Mutations in a nanobody designed against a DUF1653 protein

The target was a DUF1653 domain-containing protein from Pseudomonadota. The site addressed by the binder, a nanobody, spanned strands and loops bearing aromatic, aliphatic and charged side chains.

Target sequence: MQEETLPPLITTRPGYYRHYKNLLYQVLGTVRHSESLEPMTLYKALYGEQGMWVRPAAMFNETVEINGVVQPRFAWVGEERPTA

Starting nanobody: EVQLVESGGGLVQPGGSLRLSCAASGFTLSSYYISWVRQAPGKGLEWIGVIFNKGLTNNNPSLKSLVTISRDNSKNTLYLQMNSLRAEDTATYYCARIRYNLPDVSEDNFDIWGQGTTVTVSS

Structure prediction before any mutation:
């Protein structure tokens, strides 16, 4: 019988992020989904209705390829809200 | 039925201007985030910009001074104004709705697409 342990917690660094489409987000931390055990990035879109959301941390942290350039889907910009 | 229909495409000379329309039916346009994207022949999708439910817009930085997104709520219609058009702006232009106003404006979250309108920039 295999001993069950929690999956490793993949984390997203808290702070401000810029999506590759130039939209701004704030990551508040990483939480674990209580049913699936999946690490989830807790974040807020800094546009529109500005609600609180989660998505799998692996998906938040992933890279994308845009016009042949590999770049982060969400790029960390700092611990303070950027002016622009 | 829920629909987006683009219009206003056509042939335009370099340096010209064109306004595209995106008419929504079956839902209230101003309740959703709506994006404009385009696809040049043989290329992938290029994001142009998004209008949020309350009317603020965010455009692709490489296009920001050349395009303006606006909305007329009384006509349930979105517009894309394009200025100083160049040959590389030749593409099929689409408007698309972001499902549930999800906080990622990637194309994976588009639930309603228009059929597109074709813009050709040529002398």
């Amino acid at each position: 019988m295999q001993e069950e342990t929690l999956p490793p917690l993949i984390t997203t660094r808290p702070g401000y992020y810029r999506h590759y489409k130039n939209l701004l987000y704030q990551v508040l931390g990483t939480v674990r989904h209580s049913e699936s055990l999946e690490p989830m990035t807790l974040y807020k879109a800094l546009y529109g209705e500005q609600g609180m959301w989660v998505r799998p941390a692996a998906m938040f942290n992933e890279t994308v390829e845009i016009n042949g350039v590999v770049q982060p889907r969400f790029a960390w910009v700092g611990e303070e809200r950027p002016t622009a | 039925e829920v629909q987006l229909v683009e219009s206003g495409g056509g042939l335009v000379q370099p340096g010209g201007s064109l306004r595209l329309s995106c008419a929504a039916s079956g839902f209230t346009l101003s309740s959703y985030y709506i994006s404009w994207v385009r696809q040049a022949p043989g290329k992938g999708l290029e994001w142009i910009g998004v209008i949020f439910n309350k009317g603020l817009t965010n455009n692709n930085p490489s296009l920001k001074s050349l395009v303006t997104i606006s909305r007329d709520n009384s006509k349930n219609t979105l517009y894309l104004q394009m200025n100083s058009l160049r040959a590389e702006d030749t593409a099929t232009y689409y408007c698309a709705r972001i499902r549930y106003n999800l906080p990622d404006v990637s194309e994976d979250n588009f639930d309603i697409w228009g059929q597109g309108t074709t813009v050709t920039v040529s002398s």

The target's strands contributed His19, Asn22, Leu23, Tyr25, Tyr43, Trp53, Arg55 and Phe74, and its loops added Tyr20, Lys21, Tyr47, Gly48, Glu49 and Arg73. Numbering is sequential along each chain and follows no antibody scheme. Every structure, and every gain, loss or lack of change in binding, was a computational estimate rather than a measurement. Each mutant was made from the current lead, the best nanobody at that point.

Tyr33Arg with Asp104Tyr was predicted to diminish binding. In the current lead, CDR1 residue Tyr33 lay against target Gly48 and hydrogen-bonded to the Glu49 backbone. Asp104, in CDR3, hydrogen-bonded to target His19 and formed salt bridges with Arg55 and Arg73. The mutant could not be placed reliably. Losing a negative charge beside arginines was a plausible cost, but either mutation could have been responsible.

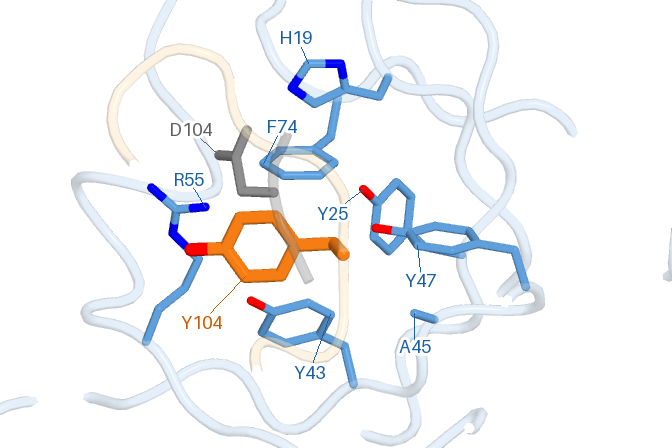
Asp104Tyr laid onto the earlier pose near target His19, Tyr25 and Arg55, with the old side chain gray, the new one orange and target residues blue. Each close-up shows one of several predicted models, with close polar atoms joined by dashes; a bond that most other predictions lack is treated as absent in the text.

Leu102Tyr, in CDR3, left predicted binding about the same and was not kept. Both side chains rested against target Trp53, suggesting that a ring offered no net advantage over leucine. The backbone of binder Pro103 lost its hydrogen bond to target Tyr47.

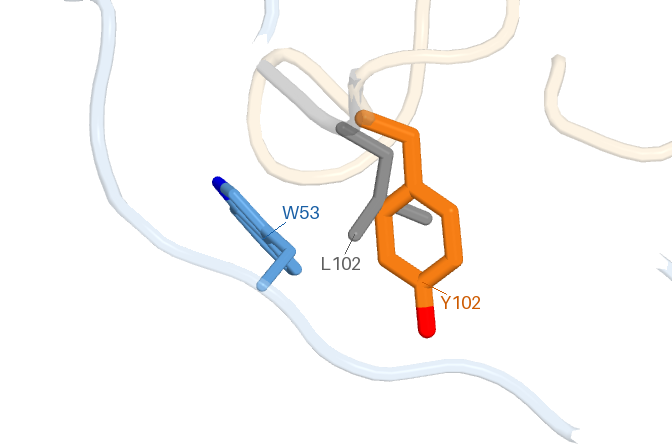
Leu102Tyr beside target Trp53.

Tyr33Phe also made little difference to predicted binding, so tyrosine stayed. Removing the hydroxyl removed the bond to target Glu49, and binder Phe52 lost contact with Gly48, but the new ring lay against both Tyr47 and Gly48. That hydrogen bond appeared dispensable while the ring remained.

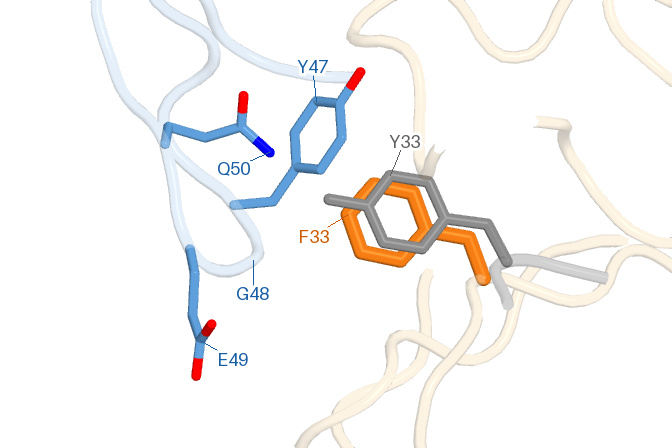
Tyr33Phe beside target Tyr47, Gly48, Glu49 and Gln50.

The mutant carrying Tyr33Trp and Phe52Leu was predicted to bind worse. Phe52, in CDR2, had covered target Leu23, Tyr47 and Gly48. Enlarging one aromatic side chain while removing another may have spoiled the fit around Gly48, although no dependable pose was available to check.

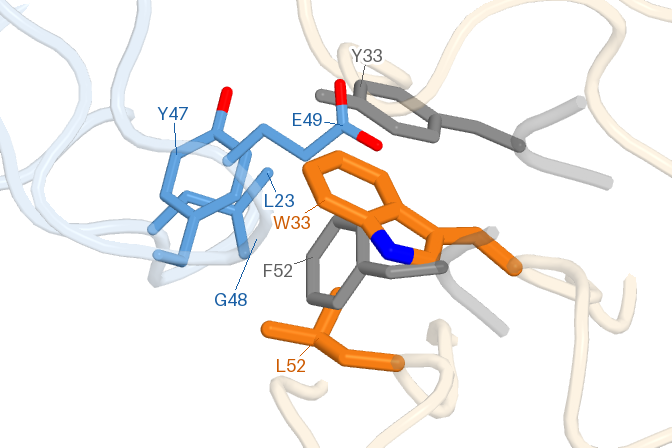
Tyr33Trp and Phe52Leu near target Leu23, Tyr47, Gly48 and Glu49.

Together, Pro103Val and Val105Ala in CDR3 were predicted to diminish binding. Pro103 had nestled against target Tyr43 and Trp53, its backbone hydrogen-bonding to Tyr25 and Tyr47. Val105 had contacted target Lys21 and Leu23, with a backbone hydrogen bond to Lys21. The mutant's position was uncertain, and the effects of losing proline's ring and shortening valine could not be separated.

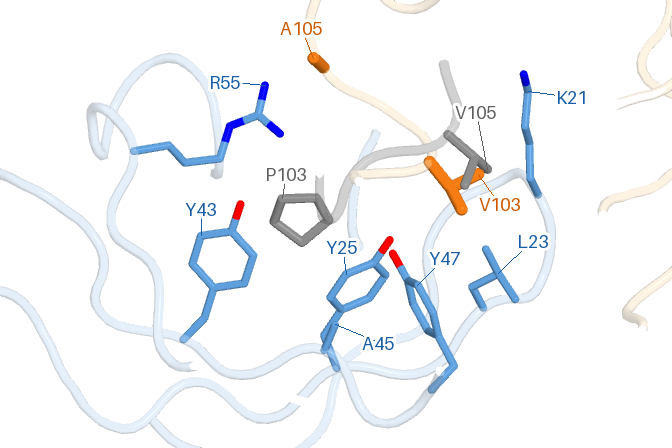
Pro103Val and Val105Ala laid onto the earlier pose near target Lys21, Leu23, Tyr25 and Tyr43.

Pairing Phe52Tyr with Val105Ala gave a nanobody predicted to bind worse, with no trustworthy pose. Both original residues had touched target Leu23, so an added hydroxyl, a smaller side chain or both may have disturbed that nonpolar contact.

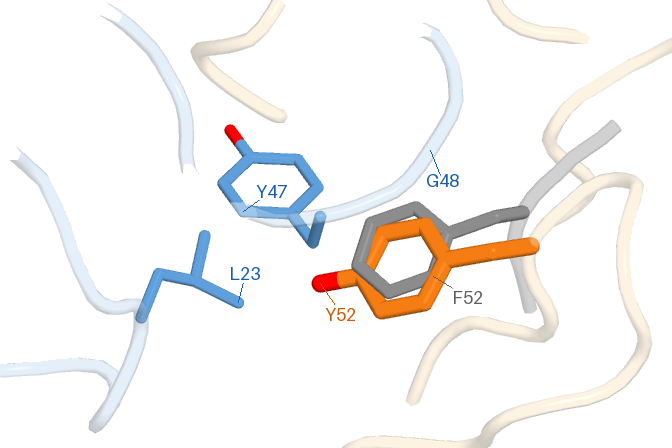
Phe52Tyr near target Leu23, Tyr47 and Gly48.

Tyr33Phe plus Glu107Asp was predicted to diminish binding. Glu107, in CDR3, had formed a salt bridge with target Lys21, and the mutant's contacts could not be assigned. Since Tyr33Phe alone was neutral, suspicion fell on Glu107Asp or the combination. Aspartate kept the charge but, being a carbon shorter, may have lacked the reach.

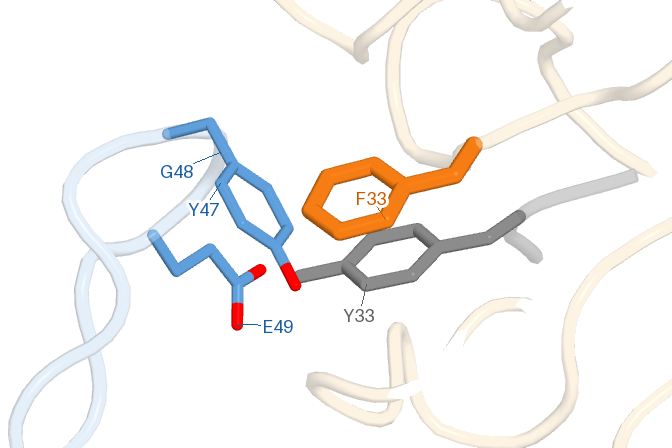
Tyr33Phe near target Tyr47, Gly48 and Glu49.

With Pro103Val alone, the nanobody was predicted to bind worse. No reliable pose emerged, but this time the loss belonged to a single mutation. Proline restricts its own backbone, and it may have held CDR3 in shape for bonding to target Tyr25 and Tyr47 while fitting against Tyr43 and Trp53.

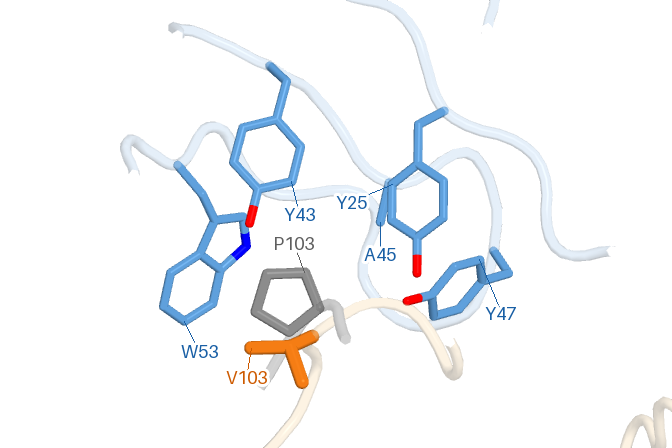
Pro103Val laid onto the earlier pose among target Tyr25, Tyr43, Tyr47 and Trp53.

Combining Tyr33Phe and Phe52Tyr was predicted to diminish binding, and the complex could not be modelled with confidence. Given the tolerance for Tyr33Phe alone, the likelier cause was the new hydroxyl at position 52, which perhaps found no partner near target Leu23, Tyr47 and Gly48.

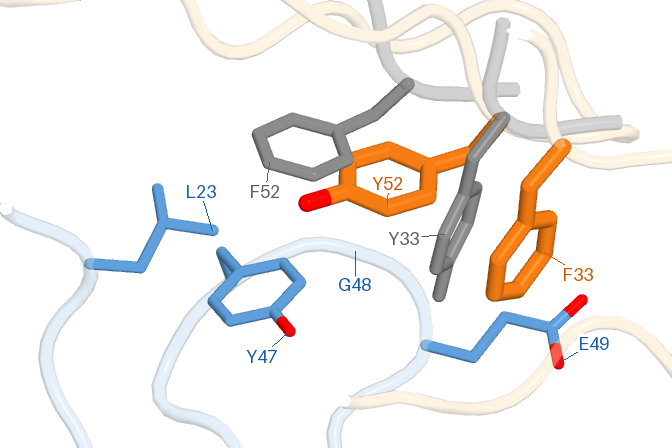
Phe52Tyr and Tyr33Phe near target Leu23, Tyr47, Gly48 and Glu49.

The Phe52Tyr and Glu107Asp mutant was predicted to bind worse. Its placement was unresolved, leaving open whether the contact with target Leu23, the salt bridge to Lys21 or both had suffered. The starting nanobody remained the current lead.

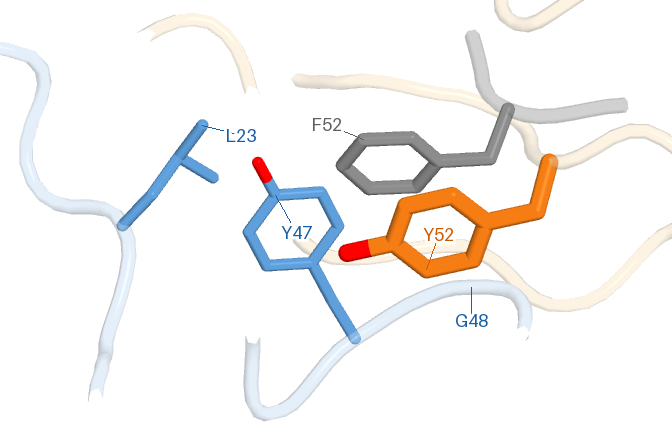
Phe52Tyr beside target Leu23, Tyr47 and Gly48.

Leu56Glu, in CDR2, was predicted to boost binding, and this mutant became the current lead. Leucine had made no steady target contact, and glutamate only grazed Tyr47 and Gly48. Meanwhile, target Glu49 switched hydrogen-bond partners from binder Asn53 to Asn101. A polar side chain may have suited the edge of the interface, though these contacts did not clearly explain the gain.

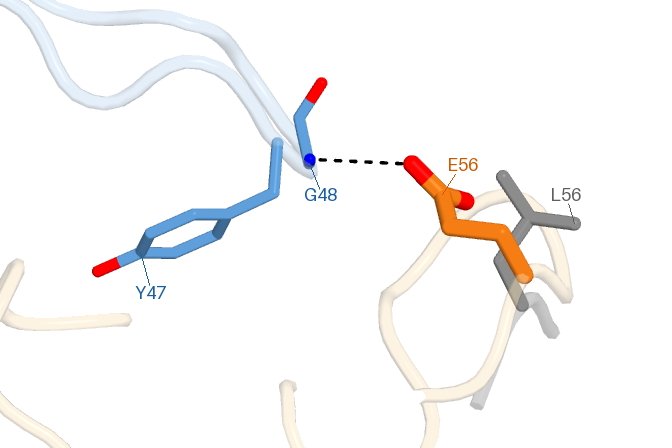
Leu56Glu near target Tyr47 and Gly48.

With Val105Leu and Ser106Ala in CDR3, the nanobody was predicted to bind better, and both mutations were carried forward. Leucine preserved valine's backbone bond to target Lys21 and its contact with Leu23. Serine had brushed target Lys21, while alanine lightly touched Tyr20 and Arg73 as well. Extra nonpolar surface may have helped, but neither mutation could be credited alone.

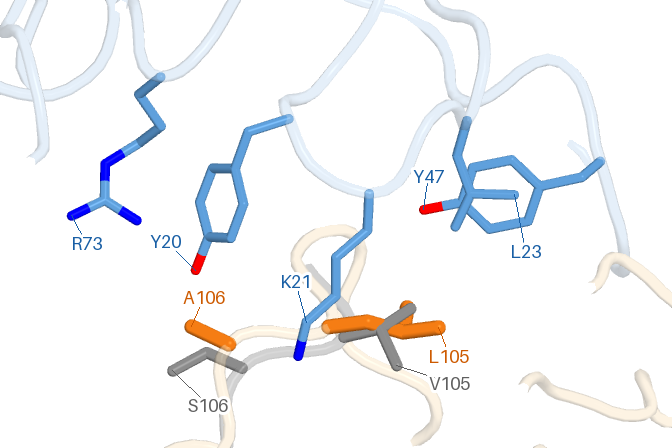
Val105Leu and Ser106Ala near target Tyr20, Lys21, Leu23 and Arg73.

Leu105Gly with Glu107Leu was predicted to diminish binding and was set aside. Glycine gave up the contacts with target Lys21 and Leu23 and merely skimmed His19 and Arg55. Leu107 kept only a faint contact with Lys21 in place of the salt bridge. Binder Pro103 lost its backbone bonds to target Tyr25 and Tyr47, and the Asp104 backbone took over the bond to Tyr25, suggesting that CDR3 had shifted.

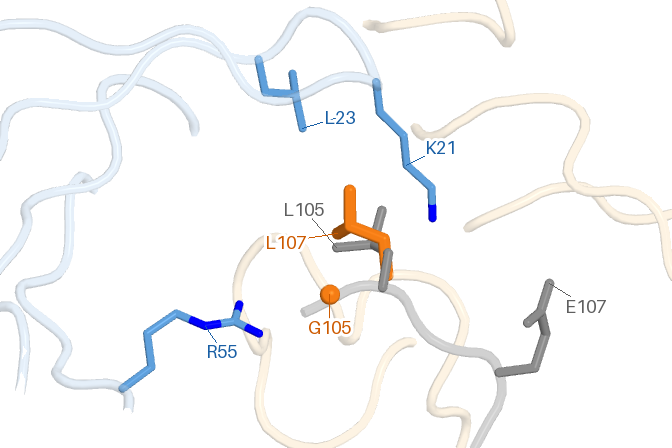
Leu105Gly and Glu107Leu near target Lys21, Leu23 and Arg55, with the old binder laid onto the new pose.

The mutant bearing Glu56Leu and Asp104Gln was predicted to bind far worse. In the current lead, Glu56 hydrogen-bonded to the backbone of target Gly48, and Asp104 engaged His19, Arg55 and Arg73. No credible pose was found for the mutant. One mutation reversed an earlier gain and the other removed the charge needed for salt bridges, so both probably contributed.

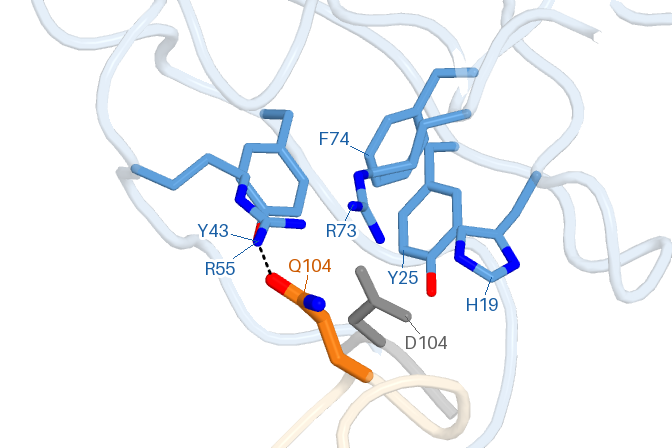
Asp104Gln among target His19, Tyr25, Arg55 and Arg73.

Leu102His and Leu105Ile together were predicted to boost binding, and both entered the current lead. Histidine exchanged leucine's contact with target Trp53 for glancing ones with Tyr47 and Arg55. Isoleucine kept the backbone bond to target Lys21 and lay against Lys21 as well as Leu23, while binder Asp104 no longer pressed against His19. Isoleucine's branching may have fitted this surface better, but its share of the gain was unknown.

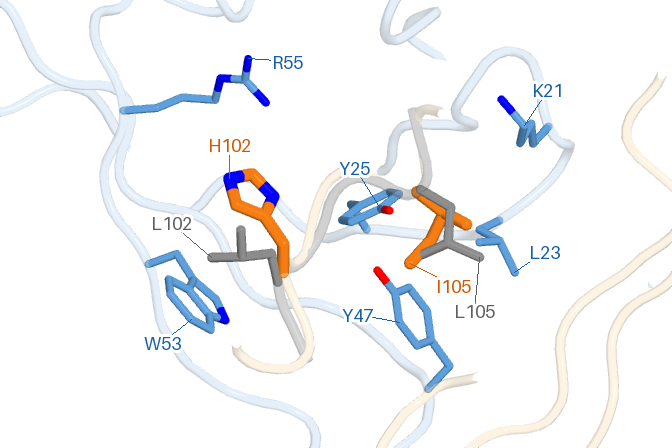
Leu105Ile and Leu102His near target Lys21, Leu23, Tyr47, Trp53 and Arg55.

Tyr33Leu was predicted to diminish binding greatly. Tyrosine had covered target Tyr47 and Gly48 and bonded to the Glu49 backbone, whereas leucine scarcely reached Tyr47. Binder Phe52 also lost its contact with Gly48, and binder Asn101 its bond to Glu49. Because phenylalanine had been tolerated in the starting nanobody, the flat ring seemed more important than the hydroxyl.

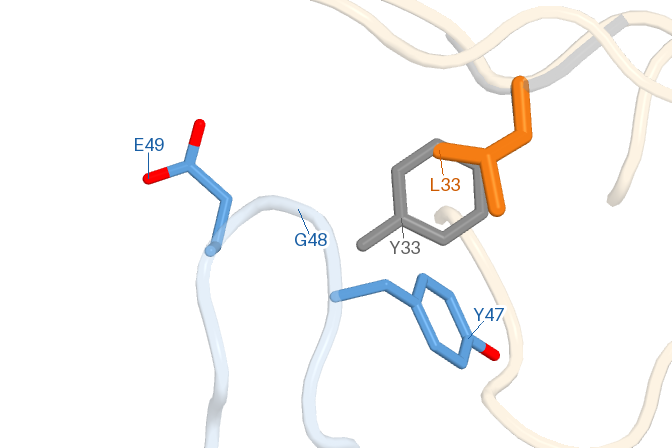
Tyr33Leu beside target Tyr47, Gly48 and Glu49.

Tyr100Phe, in CDR3, left predicted binding essentially unchanged and was not adopted. Either ring made only marginal contact with target Trp53, so the hydroxyl probably did little at the interface.

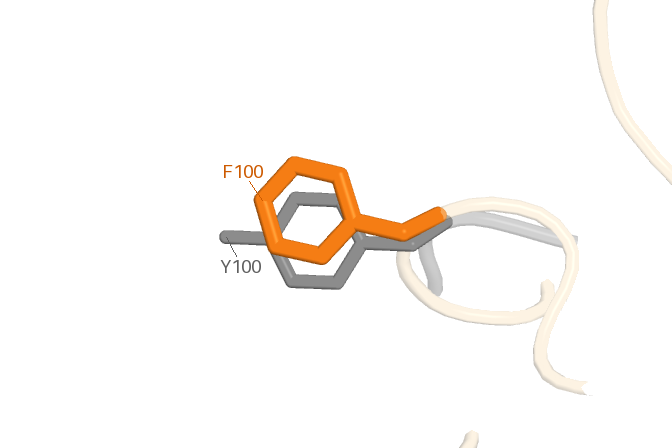
Tyr100Phe, with no target residue close enough to be drawn.

The best design overall carried Leu56Glu, Leu102His, Val105Ile and Ser106Ala. It was predicted to bind far better than the start, and its interface was modelled with moderate confidence.

Final nanobody: EVQLVESGGGLVQPGGSLRLSCAASGFTLSSYYISWVRQAPGKGLEWIGVIFNKGETNNNPSLKSLVTISRDNSKNTLYLQMNSLRAEDTATYYCARIRYNHPDIAEDNFDIWGQGTTVTVSS

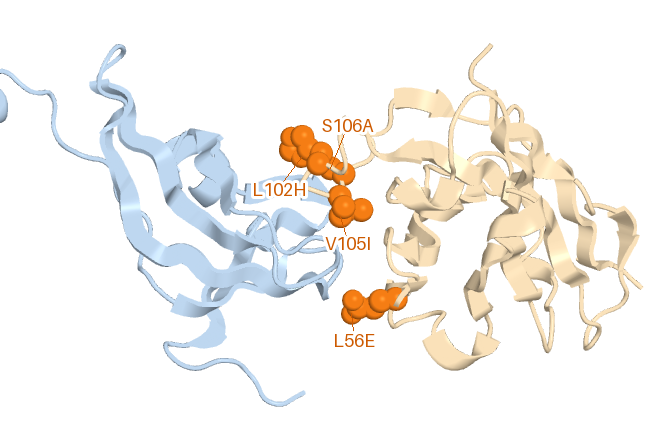
The whole final complex, with the target pale blue, the binder pale orange and the side chains that differ from the start as orange spheres.

Against this target, the predictions favored a CDR3 with proline at 103 among the target's aromatic residues, aspartate at 104 facing His19, Arg55 and Arg73, a branched nonpolar residue such as isoleucine at 105 against Lys21 and Leu23, and glutamate at 107 reaching Lys21. They also favored tyrosine or phenylalanine at binder position 33 and phenylalanine at 52 over target Tyr47 and Gly48, with glutamate rather than leucine nearby at 56. Binder Trp47, Asn58, Pro61 and Asn101 supplied further contacts but were never varied, while positions 100, 102 and 106 accepted the changes tried. The clearest things to avoid were leucine at 33 and valine at 103. On evidence from paired mutations only, the predictions also disfavored removing the charge at 104, shortening or neutralizing 107, shrinking 105, and placing tyrosine or leucine at 52.